The design starts as a 63-residue minibinder with two helices, set against a Uma2 family endonuclease from Streptosporangiales.

Target sequence: MVTTSRKTHGCPAPSPEPEVSATTGEVPPAPAGENELTTLRDVYDALVGRTKMRAEIIDGRLIVSPLGTFEHQDMATTLAVVLRPHAVARGWKAVAGLGICTDGTRDPYEPDVAVYPPDAPRWGAREVYASGLVMAGEVVSASSVGDDRDHKPGIYATARVPIYLLIDPVSEPARVTVFSEPKDGRYTISTSVDLGKEIHLPDPVDFLLDTAVFL

Starting binder: YLKHIKKKGREKLKKIIFEQIDKLEELQEKIIEEGPEEYYKDFSKVSKALNEVVIALLKIKKQ

All structures and effects described here come from prediction rather than measurement and may not reflect real binding.

On the binder's first helix, R10 and K14 hydrogen-bond to the target's loop backbone at L37 and N35. Binder F18, I21 and L24 cover a patch that includes target L47, R50, M53 and V64, and binder D22 forms a salt bridge with that R50. On the second helix, F43 lies over target M53 and V64 through P66, while S47 and N51 hydrogen-bond to the backbone of a target strand. Each candidate is compared with the working design, the best one so far.

What happens with E11N in the first helix and P36M in the binder's loop? The candidate is a better predicted binder and becomes the working design. Neither new residue steadily touches the target, and the old proline only grazed target T69. Binder Y40 gains a backbone hydrogen bond to target L67, while binder E25 loses its bond to target T51. Any benefit seems indirect.

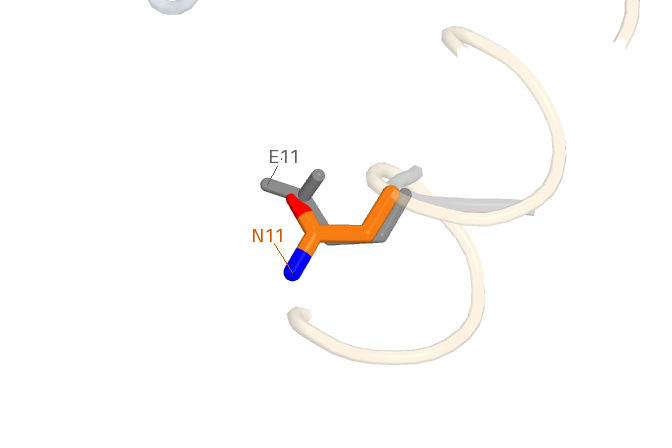
The E11N swap, with no target residue near enough to draw; close-ups show old side chains in gray, new ones in orange and target residues in blue. Each close-up shows one of several predicted models, with close polar atoms joined by dashes; the description keeps to bonds found in a majority of the models.

How do I21Y and L50F fare, one on each helix? They are predicted to weaken binding. The tyrosine reaches beyond target L47 to T51, M53 and V64, and the phenylalanine presses on target L47, L62 and V64, which leucine only brushed. However, binder F18 loses target L37 and R50. Two rings on one patch may displace their neighbors.

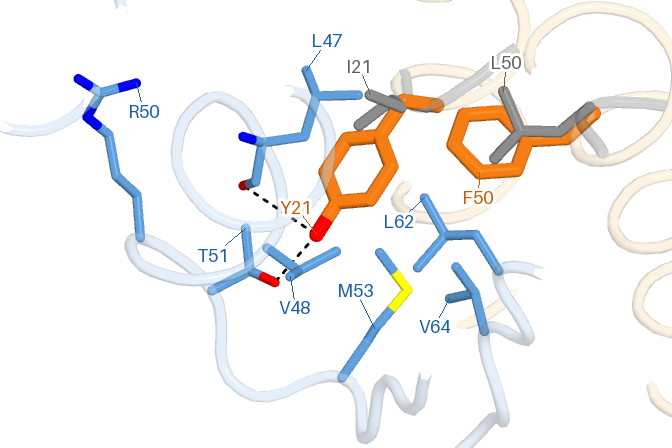
I21Y and L50F beside target L47, T51, M53, L62 and V64.

What about F18Y with Y40E? The modelled interaction gets weaker. Binder Y18 keeps target E34, L37 and R50 but loses A46. Glutamate at binder position 40 gives up both the packing on target P66 and the hydrogen bond to L67. Rings stack well on proline, so that loss is a plausible cause, though either swap could contribute.

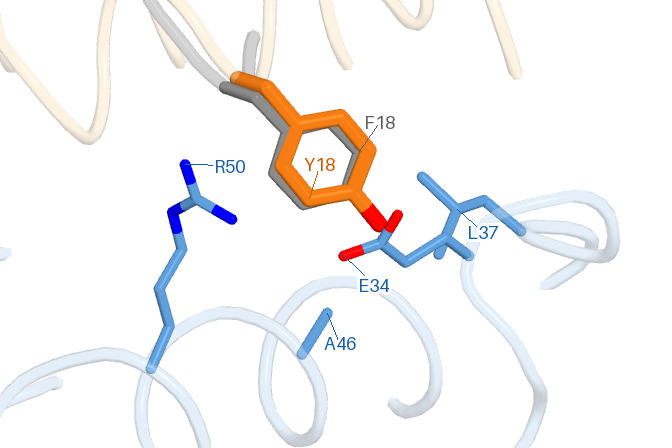
F18Y among target E34, L37, A46 and R50.

Where do F18S, L58M and K62Y lead? They give a far poorer predicted binder, with no reliable placement on the target. Binder L58 had rested on target T38, T39 and L40, and binder K62 on T38. Serine cannot cover the broad surface that F18 did, which makes it a suspect, although it is not tested alone.

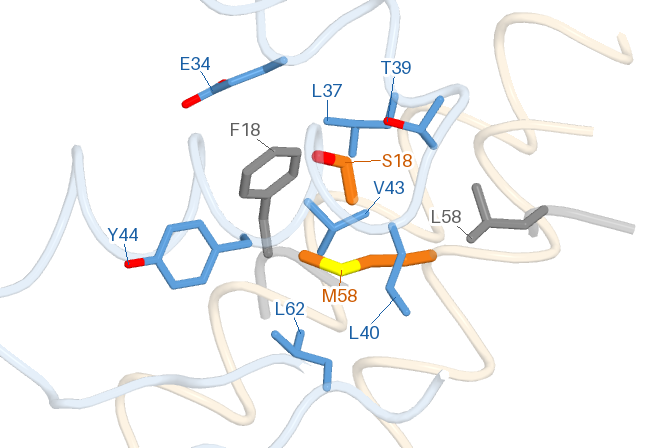
L58M and F18S overlaid on the earlier pose, near target E34, L37, T39 and L40.

What comes of K12E and L58V? Predicted binding is about the same, so the working design stays. Binder position 12 has no steady target contact with either charge. The shorter valine keeps target T39 but loses T38 and L40, while binder K61 picks up T38, perhaps compensating.

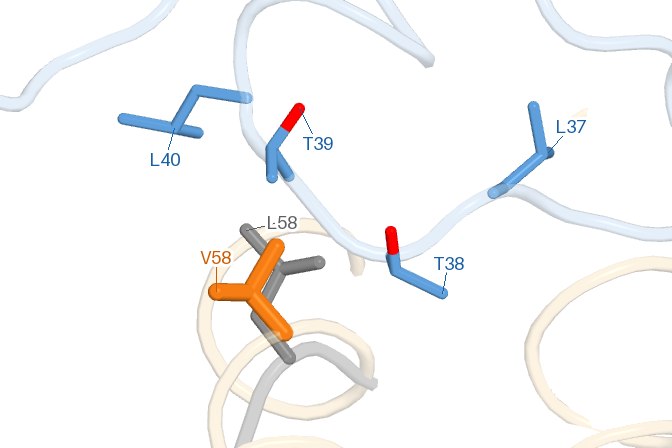
L58V beside target L37, T38, T39 and L40.

How does the binder respond to K14N, D22N and L57N? The trio is predicted to destabilize the complex. Binder N14 moves its backbone hydrogen bond from target N35 to E34. Binder N57 trades packing on target L37 for a bond to its backbone, and binder R10 loses its own bond there. Neutral N22 cannot keep the salt bridge to target R50. The new polar contacts apparently fail to repay these losses.

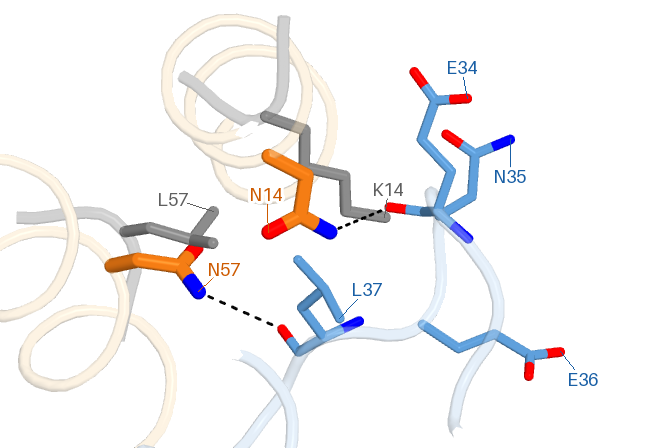
K14N and L57N along target E34, N35, E36 and L37.

What if E25D and V54A shorten a side chain on each helix? The modelled interaction gets stronger, and both swaps are carried forward. Binder D25 still touches target T51, and binder A54 still touches target V43. Elsewhere, binder I21 gains target R50 and binder L50 gains target L62, though some loop contacts fade. Smaller side chains may let the helices settle closer, but neither swap can be credited separately.

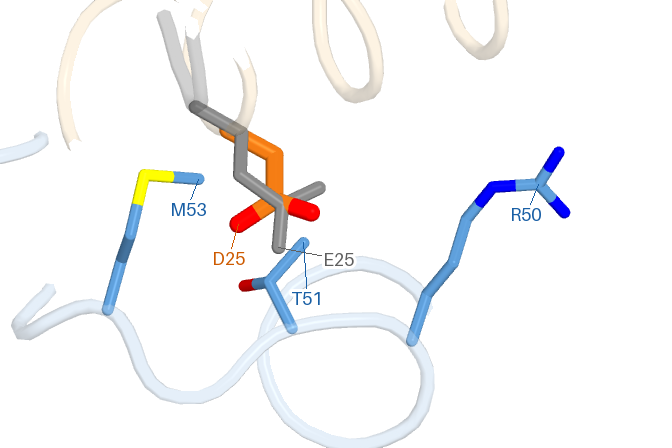
E25D near target R50, T51 and M53.

What do L24P, L57R and K62L do together? They are predicted to weaken binding sharply, leaving the binder's position uncertain. Binder L24 had packed on target M53 and V64, binder L57 on target L37, and binder K62 had hardly any contact. Proline tends to break a helix, and arginine brings charge to a nonpolar contact, so either could be responsible.

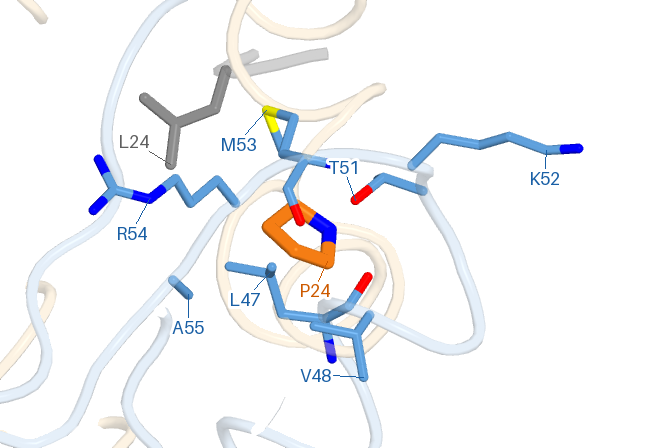
L24P overlaid on the earlier pose, near target L47, T51 and M53.

How does K14R with I31S turn out? This is a much poorer predicted binder, and no dependable arrangement emerges. Binder K14 had been bonding to the backbone of target E34 and leaning on L37, while binder I31 only skimmed target P66. The contacts do not explain so large a drop, though serine might loosen the binder's own fold.

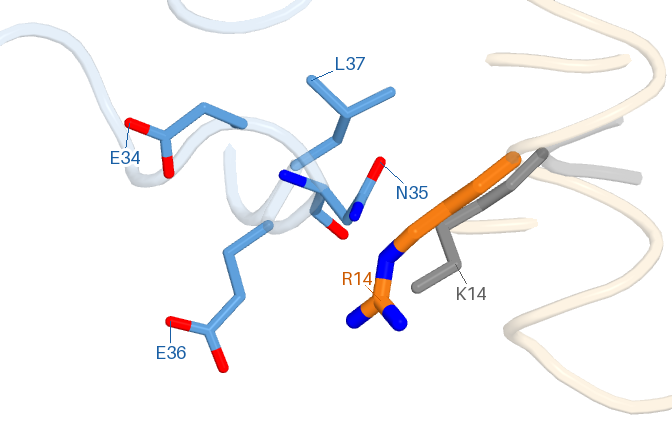
K14R beside target E34, N35, E36 and L37.

Can F18L, L24F and Y40F alter the picture? They are predicted to destabilize the complex greatly, and its geometry becomes unclear. Binder position 18 loses the ring that spanned target E34, L37, A46 and R50. Position 24 gains bulk where it met target M53 and V64, and position 40, by target P66, loses a hydroxyl. All three are now hydrophobic, which suggests that shape matters too.

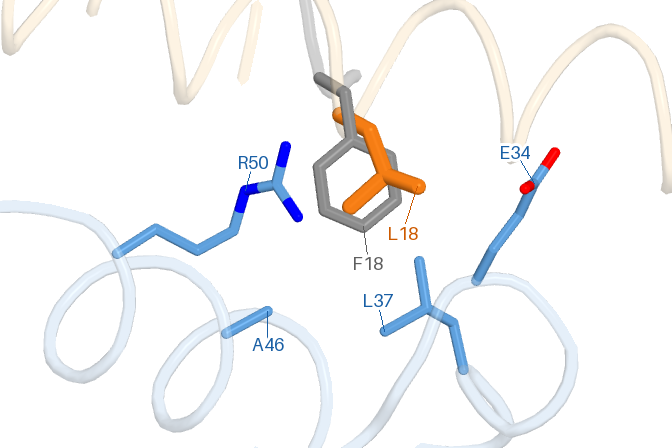
F18L among target E34, L37, A46 and R50.

What follows from K14L and F43Y? The modelled interaction gets far weaker, without a trustworthy binding position. Leucine's side chain cannot donate the hydrogen bond that binder K14 gave target E34. Tyrosine adds a hydroxyl to the ring lying on target M53, V64, S65 and P66, where it may lack room or a partner.

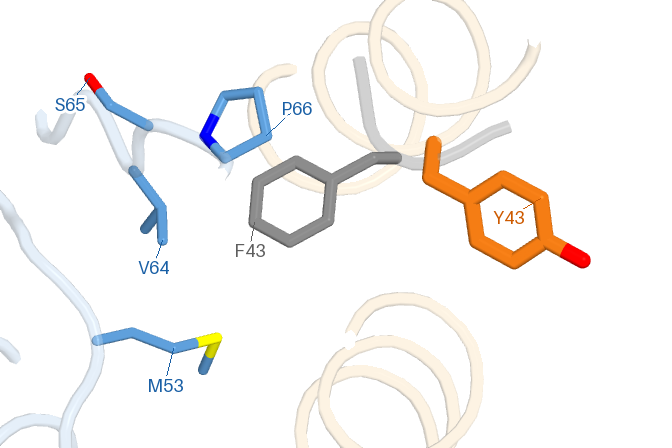
F43Y overlaid on the earlier pose, with target M53, V64, S65 and P66.

And I21L with S47L? The result is a far poorer predicted binder that cannot be placed with confidence. Binder I21 had fitted against target L47 and R50, and leucine branches differently. Binder S47 had hydrogen-bonded to the backbone of target V64. A bulky side chain without a hydroxyl could both remove that bond and push the helix off the strand.

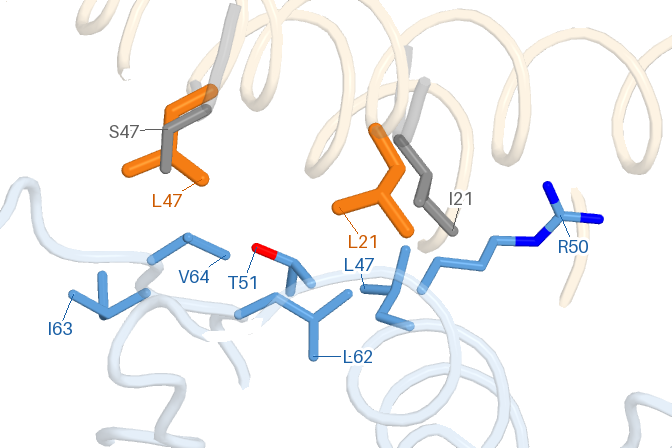
I21L and S47L near target L47, R50, L62 and V64.

What is the effect of K14S, I32V and K62Y? Together they are predicted to weaken binding greatly. Binder S14 still bonds to the backbone of target E34 but no longer packs on L37, and binder R10 loses its bond to L37 too. Binder V32 loses a faint contact with target L67, and binder Y62 only grazes target T38. A looser hold on the L37 loop may account for part of the drop.

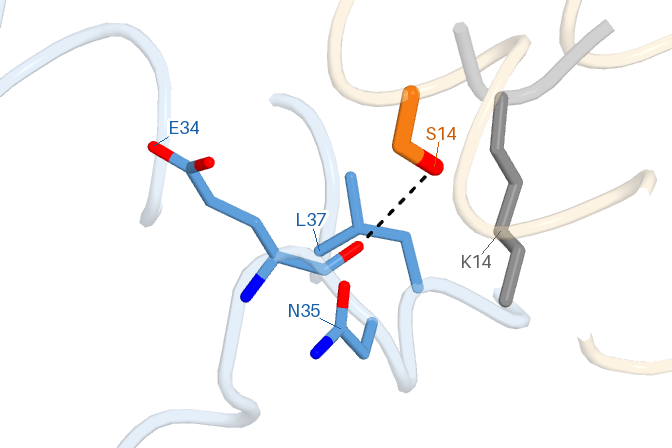
K14S beside target E34, N35 and L37.

How do K14R, L58V and K61I work out? They are predicted to stabilize the complex and join the working design. Binder R14 hydrogen-bonds to the backbone of target N35 and L37 and lies along N35 through L37, replacing lysine's bond to E34, while binder R10 lets go of L37. Binder V58 keeps target T39 and L40, and binder I61 takes up T38, which K61 did not steadily touch. Arginine's long, branched tip plausibly suits exposed backbone carbonyls, though the credit is shared. Its presence here also shifts suspicion for the earlier K14R result toward I31S.

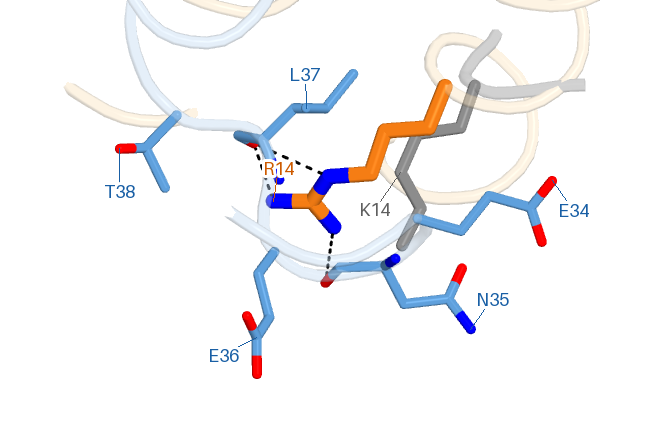
K14R along the target loop from E34 to T38.

What changes with E29Y and I55R? The modelled interaction is essentially unchanged, and neither swap is kept. Binder position 29 remains out of steady contact. Where isoleucine was barely in reach, binder R55 packs on target L40 and bonds to the backbone of G60, yet these additions bring no clear gain.

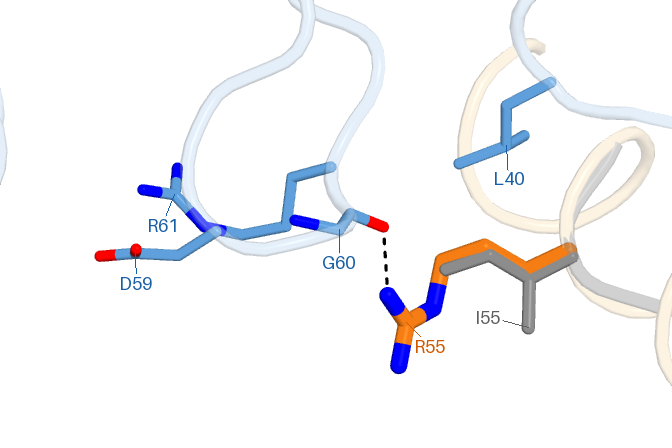
I55R near target L40, D59, G60 and R61.

What if E29Y is paired with I32E? Predicted binding again holds level, and the working design stays. Binder Y29 still finds no partner. Binder E32 rests on target L67, which isoleucine only brushed, while binder R14 loses contact with target E36.

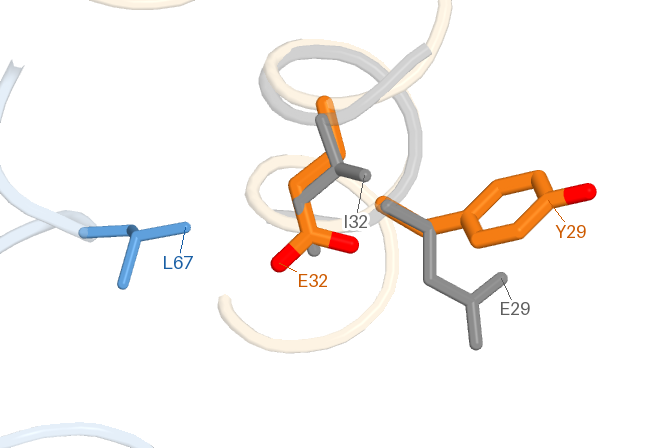
I32E and E29Y, with target L67.

The best design overall carries E11N, K14R, E25D, P36M, V54A, L58V and K61I. It is a far better predicted binder than the start, with a confidently modelled interface.

Final binder: YLKHIKKKGRNKLRKIIFEQIDKLDELQEKIIEEGMEEYYKDFSKVSKALNEVAIALVKIIKQ

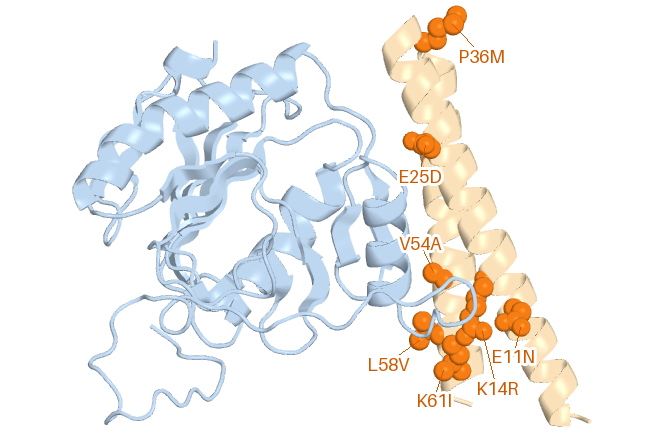
The final complex, with the target in pale blue, the binder in pale orange and changed side chains as orange spheres.

The predictions favor a closely fitted nonpolar center: binder F18 across target L37, A46 and R50, I21 on target L47, and L24 and F43 on target M53 and V64. Around it, they favor a ring at binder position 40 against target P66 and an acid at position 22 facing target R50. Exposed target backbone is served by a long donor at binder position 14, preferably arginine, and by small polar S47 and N51 along the strand. Compact binder A54, V58 and I61, with L57, suit the target surface from L37 to V43.

The predictions discourage crowding the center with extra rings, replacing F18, putting proline in a helix, adding bulk at binder position 47 and making position 57 polar. Because the swaps came in groups, these preferences are inferences, and extra contacts alone do not ensure stronger predicted binding.